# Designing a nanobody against a PadR domain protein

The target is a Desulfosarcina protein containing a PadR transcription regulator N-terminal domain. The site spans strand residues, adjoining loops and neighbouring helices.

Target sequence: MNRNSVGPAMSQKIFSMNLEVETVSLYLLCCAVADTGAAITRTTLQDKWNGSRASLERELRRLEEKNILCRDDAEAEGYPVYQMVGEKRWR

Starting nanobody: EVQLVESGGGLVQAGGSLGLSCSASGLDFSEDIMGWYRQAPGKQREFVARILSSGITHYADTVKGRFTISRDNAKNTVYLQMNSLKPEDTAVYYCSSKVSYDTRYWGQGTLVTVSS

The two are predicted to dock like this:
Amino acid sequence: MNRNSVGPAMSQKIFSMNLEVETVSLYLLCCAVADTGAAITRTTLQDKWNGSRASLERELRRLEEKNILCRDDAEAEGYPVYQMVGEKRWR
Amino acid sequence: EVQLVESGGGLVQAGGSLGLSCSASGLDFSEDIMGWYRQAPGKQREFVARILSSGITHYADTVKGRFTISRDNAKNTVYLQMNSLKPEDTAVYYCSSKVSYDTRYWGQGTLVTVSS
Repeated sequence: MNRNSVGPAMSQKIFSMNLEVETVSLYLLCCAVADTGAAITRTTLQDKWNGSRASLERELRRLEEKNILCRDDAEAEGYPVYQMVGEKRWR
Repeated sequence: EVQLVESGGGLVQAGGSLGLSCSASGLDFSEDIMGWYRQAPGKQREFVARILSSGITHYADTVKGRFTISRDNAKNTVYLQMNSLKPEDTAVYYCSSKVSYDTRYWGQGTLVTVSS
């Protein structure tokens, strides 16, 4: 049985949202992590992020605010996992 | 209108199994993060399991290996199969849908009681 991507493929819409280069870079890194089947977390992203931890957190928030990423943030859990959101829901 | 309706709760002996389901309506279900949480009497609600739209799952350590979350996007339904149940699993189980950065929905809950 052939299984393609386990999540949404990279969307060309990312280039038309007037986002900064660093924000687009984090989106592409998220796509790459998702393609491996790994969970998108601060840990899995930090291993490959060339910027500071602070810039990673800033750019994650920017993607969340645009609803490009979504996380389950119920307070009983300390380690959020992000999912990539389909482009129809992006803001 | 968004509705999440849990079913399948009941009384079960320790070591037994129970399957929960949650039917969703009013949502673009296939795009949502679906999950199960539980709240025992006198305790705060705690995470049990989640399943991403991609099918990736995550479990609380206390249930890992015993519980399995799954989803059927054609039926707008998420499931929780609970095996090897312990009295400590007694709680009201809530279905959850995380839709966007600032939007989450909860079901009404279904009671699971595990007797020793």

Every structure, gain, loss and neutral effect here is a computational estimate, not a measurement. Numbering is sequential along each chain, without an antibody scheme. Each round mutates the nanobody's best design so far, called the reference.

## Round 1: D28T

Would D28T make the binder better?

Prediction: Probably not; it looks unchanged. In CDR1, both Asp28 and threonine hydrogen-bond to target Arg89 through their backbone, so the charge seems dispensable. The reference stays.

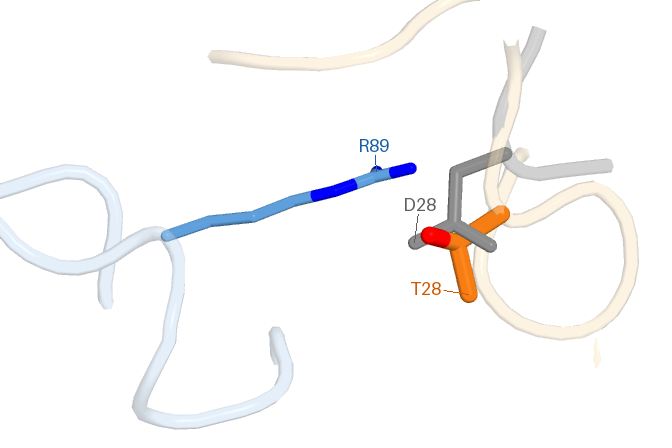
D28T beside target Arg89, with the old side chain gray, the new one orange and target residues blue. Throughout, dashed lines are the polar contacts of just the one model drawn; only those that persist from model to model count as bonds in the text.

## Round 2: S54N/H58Y

How does S54N/H58Y affect binding?

Prediction: Neutral; binding is essentially unaltered. In CDR2, Ser54 only grazes target Gly7, and asparagine finds no lasting partner. His58 brushes target Glu77, whereas tyrosine rests against target Val81. The pair is not kept.

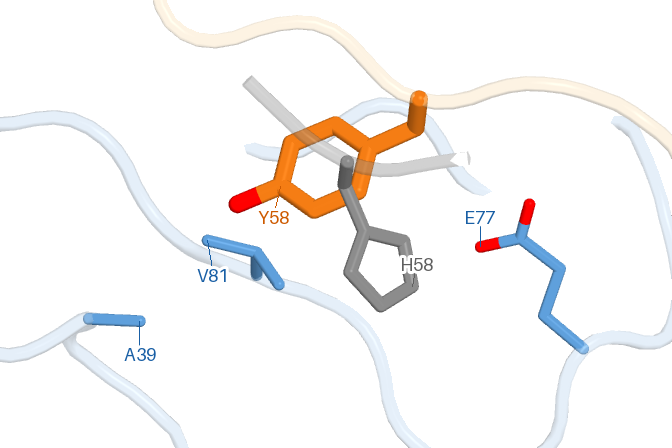
H58Y with target Ala39, Glu77 and Val81.

## Round 3: I33E/I56N

Is the I33E/I56N variant going to bind worse?

Prediction: Yes, far worse. No reliable binding arrangement emerges. Ile33 in CDR1 normally lies against target Cys70, Arg71, Asp72 and Gln83, while Ile56 in CDR2 skims target Gly37 and Ala38. Placing an acid beside Asp72 may be costly, but the mutations cannot be separated. Both are dropped.

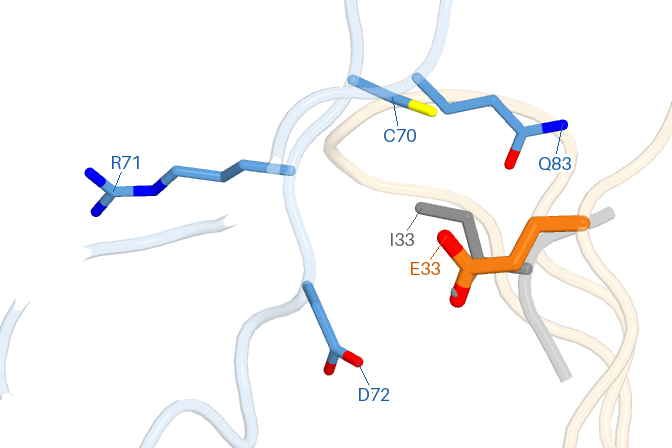
I33E with target Cys70, Arg71, Asp72 and Gln83.

## Round 4: S100T

What would you expect S100T to do to binding strength?

Prediction: Probably nothing. Ser100 in CDR3 lightly touches target Asn67, Cys70 and Arg91. The slightly bulkier threonine settles against Asn67 but adds no hydrogen bond. Serine stays.

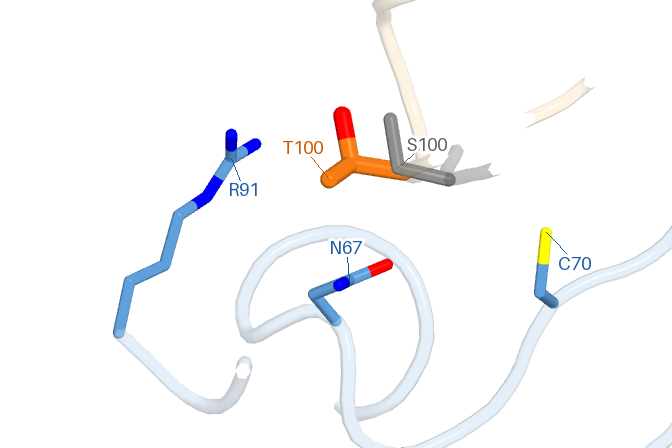
S100T with target Asn67, Cys70 and Arg91.

## Round 5: S53Y/K98D

After S53Y/K98D, does the binder attach better?

Prediction: No, far less well. The variant cannot be placed confidently. In the reference, CDR2's Ser53 hydrogen-bonds to target Gln83, and CDR3's Lys98 to the backbone of target Arg71. Tyrosine may crowd the first contact, and aspartate cannot donate lysine's hydrogen bond. Either could be responsible; neither is kept.

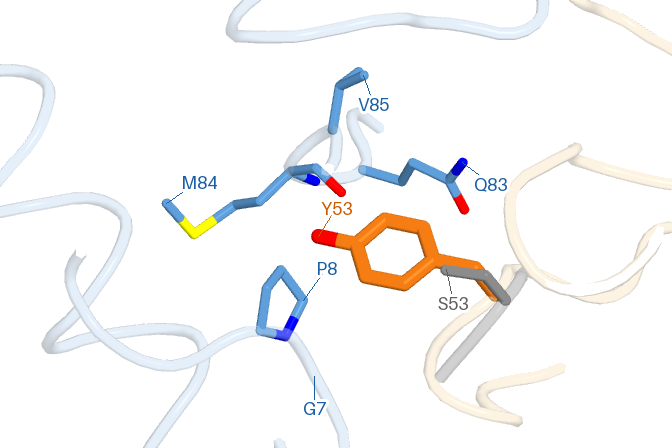
S53Y laid onto the reference pose, with target Gly7, Pro8, Gln83, Met84 and Val85.

## Round 6: L52P

Would L52P make the binder better?

Prediction: Probably not; it looks much worse. Leu52 only brushes target Val81, Tyr82 and Gln83, yet proline leaves no dependable pose. Its rigid ring may distort CDR2 beside the hydrogen-bonding Ser53. Leucine stays.

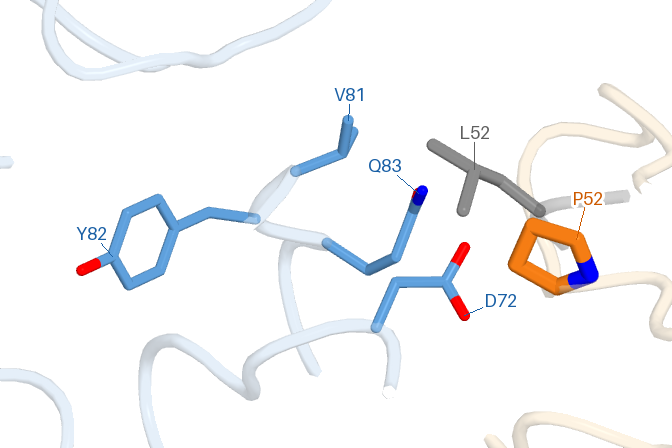
L52P with target Asp72, Val81, Tyr82 and Gln83.

## Round 7: S53A/V99Y

What is the effect of S53A/V99Y on binding?

Prediction: Favourable; binding improves. Ala53 gives up serine's side-chain hydrogen bond to target Gln83 but retains the backbone one. In CDR3, Tyr99 keeps valine's backbone bond to target Arg89 and also packs against that residue. Aromatic rings suit arginine's flat, charged end, a plausible source of the gain, though alanine may contribute. This becomes the reference.

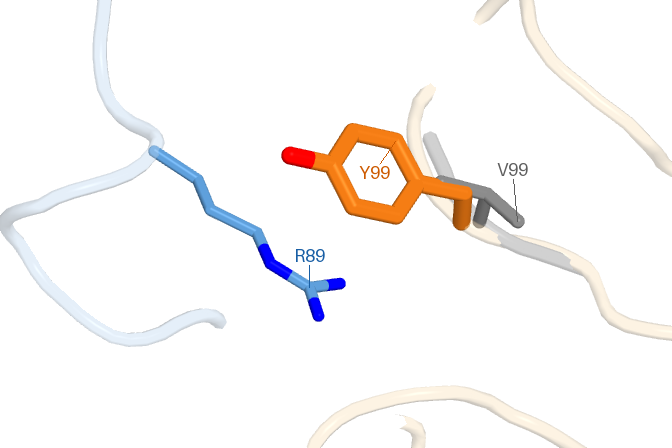
V99Y beside target Arg89.

## Round 8: D32T

Will the D32T variant bind worse?

Prediction: No, better. Asp32 in CDR1 loses its salt bridge to target Arg89, and threonine merely grazes target Gln83. Elsewhere, some CDR1 contacts disappear, while the binder's Phe47, Arg50 and Ile56 gain packing against target Ala74, Val81 and Ala39, respectively. A better overall fit may outweigh the bridge. D32T joins the reference.

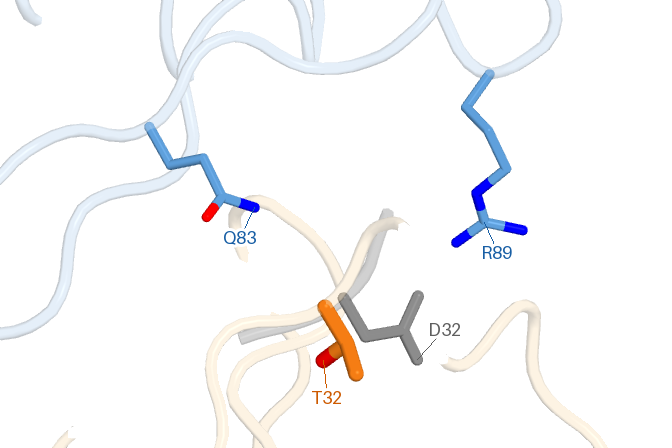
D32T with target Gln83 and Arg89.

## Round 9: T32N/L52T

What should T32N/L52T do to binding strength?

Prediction: Probably weaken it greatly. No convincing complex forms. Thr32 has little contact to lose, but Leu52 now packs against target Val81, a nonpolar partner that smaller, more polar threonine may cover poorly. Asn32 could also be at fault. The reference stays.

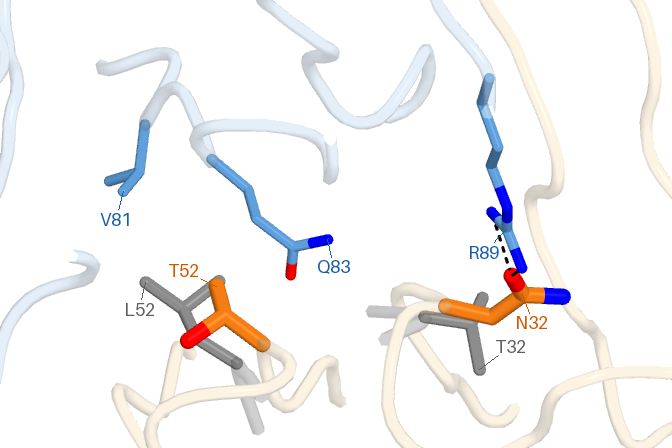
T32N/L52T with target Val81, Gln83 and Arg89.

## Round 10: A53S/Y99V

Does the binder attach better after A53S/Y99V?

Prediction: No, less well. This reverses round 7 while keeping Thr32. Ser53 regains its side-chain bond to target Gln83, but Val99 scarcely reaches target Arg89, and some packing gained in round 8 disappears. Ala53 and Tyr99 stay, again supported only as a pair.

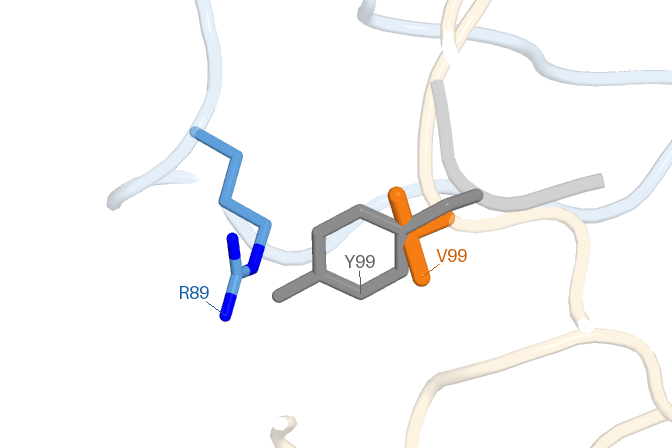
Y99V beside target Arg89.

## Round 11: Y101A

Would Y101A improve the binder?

Prediction: Probably not; it looks unchanged. Tyr101 in CDR3 lies against target Glu64, Glu65 and Asn67. Alanine loses both glutamate contacts but keeps the packing and backbone hydrogen bond with Asn67, suggesting the ring adds little. The reference stays.

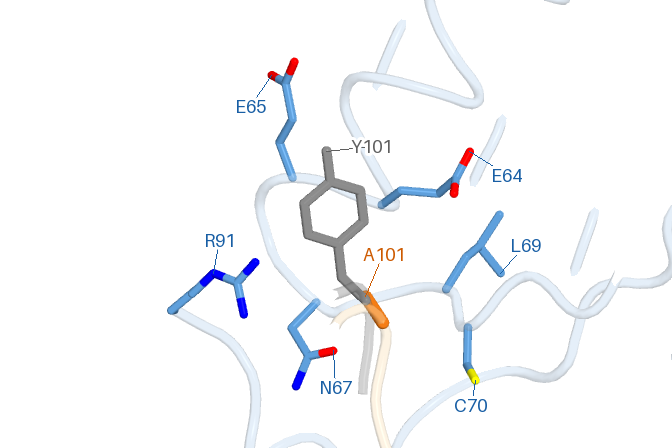
Y101A with target Glu64, Glu65, Asn67, Leu69, Cys70 and Arg91.

## Round 12: I33R/S100G

How does I33R/S100G affect binding?

Prediction: Very unfavourable; binding suffers badly. The model finds no trustworthy pose. Ile33 fits against target Asp72 and Gln83, where arginine may be too bulky despite its complementary charge. Ser100 makes only glancing contacts, but glycine could loosen CDR3. The cause is unresolved, and both are dropped.

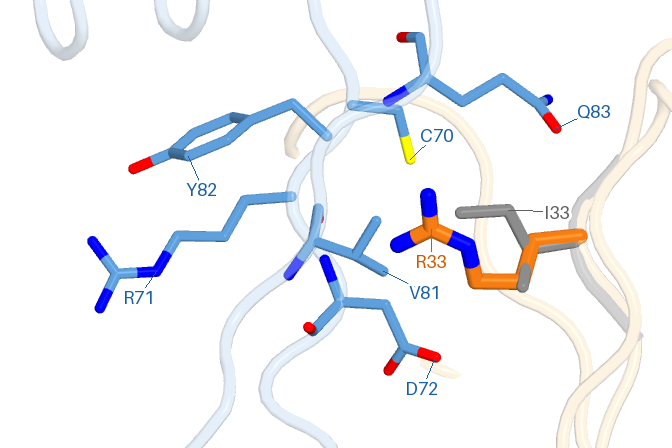
I33R laid onto the reference pose, with target Cys70, Arg71, Asp72, Val81, Tyr82 and Gln83.

## Round 13: K98E/Y99V

Is K98E/Y99V going to bind worse?

Prediction: Yes, worse. In the reference, Lys98 packs against target Cys70 and bonds to the backbone of target Arg71, while Tyr99 covers target Arg89. The variant adopts a different pose, with Glu98 forming salt bridges to target Arg61 and Arg71, and Val99 just grazing Arg61. These apparently fail to replace the old arrangement. The reference stays.

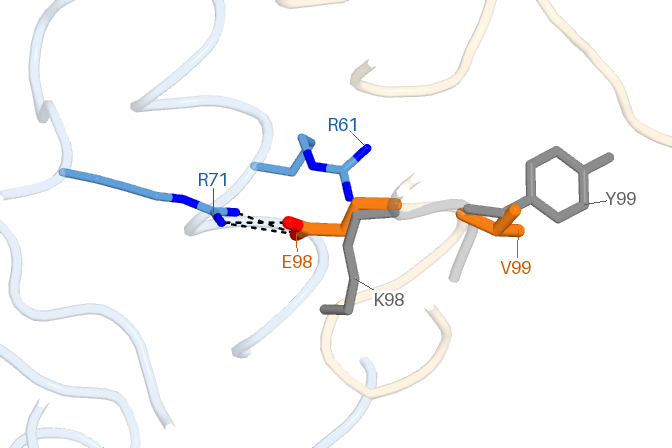
K98E/Y99V with the old binder laid onto the new pose, showing target Arg61 and Arg71.

## Round 14: Y101F/R104V

What would you expect Y101F/R104V to do to binding?

Prediction: Probably weaken it. Phe101 retains contact with target Glu64 and the backbone bond to target Asn67. Further along CDR3, Val104 loses arginine's salt bridge to target Asp72 and finds no stable partner. Since position 101 tolerates even alanine, that lost bridge is the likelier cause. Neither mutation is kept.

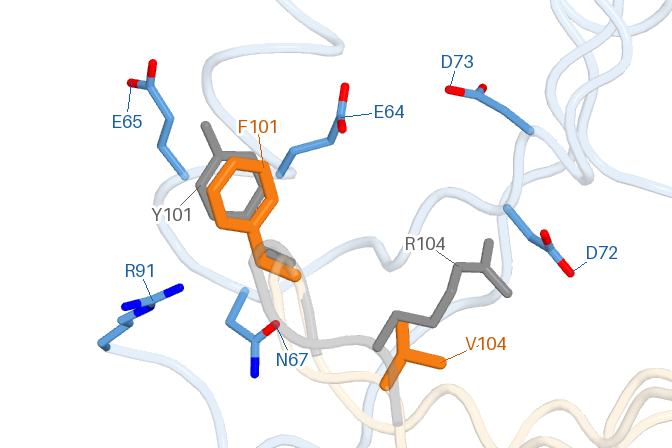
Y101F/R104V with target Glu64, Glu65, Asn67, Asp72, Asp73 and Arg91.

## Round 15: Y101K

After Y101K, does the binder attach better?

Prediction: No, about as before. Like tyrosine, lysine lies against target Glu64 and Glu65. It adds a salt bridge to Glu65 but loses the contacts with target Asn67, perhaps an even trade. Tyrosine stays.

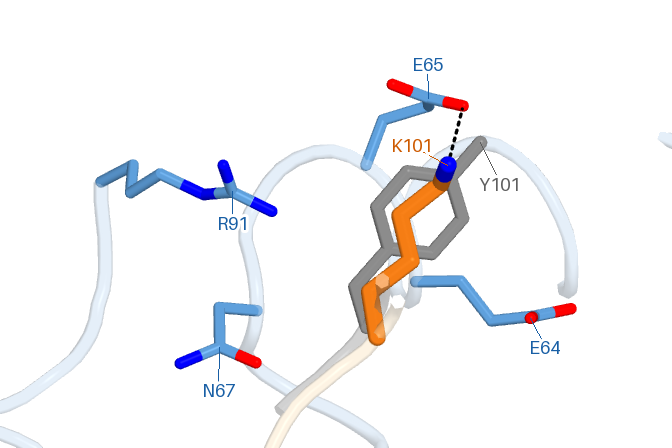
Y101K with target Glu64, Glu65, Asn67 and Arg91.

## Round 16: E31L

Would E31L make the binder better?

Prediction: Probably not; it looks far worse. In CDR1, leucine preserves Glu31's backbone bond to target Gln83 and adds packing against target Pro8, so the contacts do not explain the drop. Losing a negative charge near target Arg89 is one possibility. Glutamate stays.

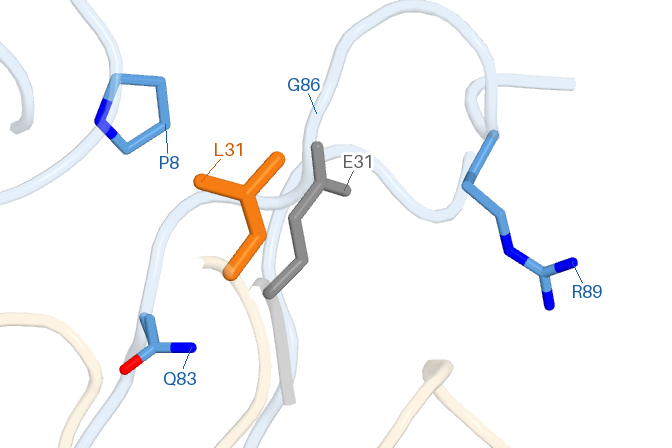
E31L with target Pro8, Gln83, Gly86 and Arg89.

## Round 17: S100N

What is the effect of S100N on binding?

Prediction: Favourable; binding improves. Ser100 only skims target Asn67, Cys70 and Arg89. Asparagine packs against Asn67 and hydrogen-bonds to both Asn67 and Arg89. Its longer amide, both donor and acceptor, plausibly reaches partners that serine and threonine cannot bond with. This becomes the reference.

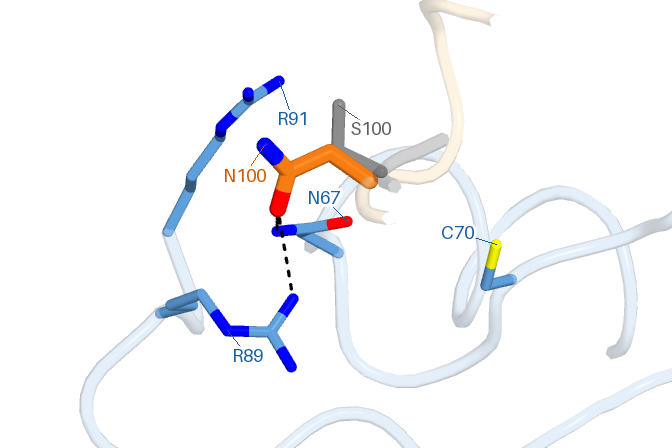
S100N with target Asn67, Cys70, Arg89 and Arg91.

## The resulting design

The best design carries D32T/S53A/V99Y/S100N. It is predicted to bind far better than the starting nanobody, with moderate confidence in the modelled interface.

Final sequence: EVQLVESGGGLVQAGGSLGLSCSASGLDFSETIMGWYRQAPGKQREFVARILASGITHYADTVKGRFTISRDNAKNTVYLQMNSLKPEDTAVYYCSSKYNYDTRYWGQGTLVTVSS

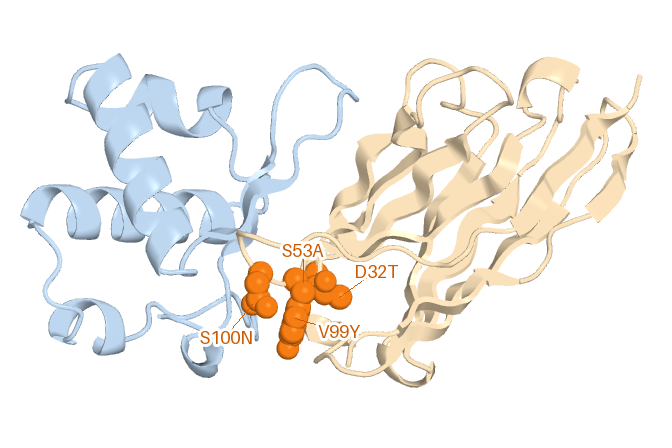
The final complex, with the target pale blue, the binder pale orange and side chains that differ from the start as orange spheres.

## What this target wants

The predictions favour a binder that surrounds target Arg89: an aromatic ring at 99, an amide at 100 that also engages target Asn67, and glutamate at 31, which forms a salt bridge to Arg89 in the final model. At 32, threonine is preferred to aspartate.

Against the target's strands, they favour retaining nonpolar Ile33 and Leu52, a small residue at 53 whose backbone bonds to Gln83, and lysine at 98 to meet the backbone of Arg71. Binder Arg50 and Arg104 pair with target Asp72, and binder Asp102 with target Arg91, though none of these bridges is tested alone. Positions 28 and 101 tolerate the single substitutions tried.

The clearest changes to avoid are proline at 52 and leucine at 31. Charges at 33, acids at 98, threonine at 52, bulk at 53 and losing Arg104 also look risky, on evidence from paired mutations only. An extra salt bridge does not by itself mean better predicted binding.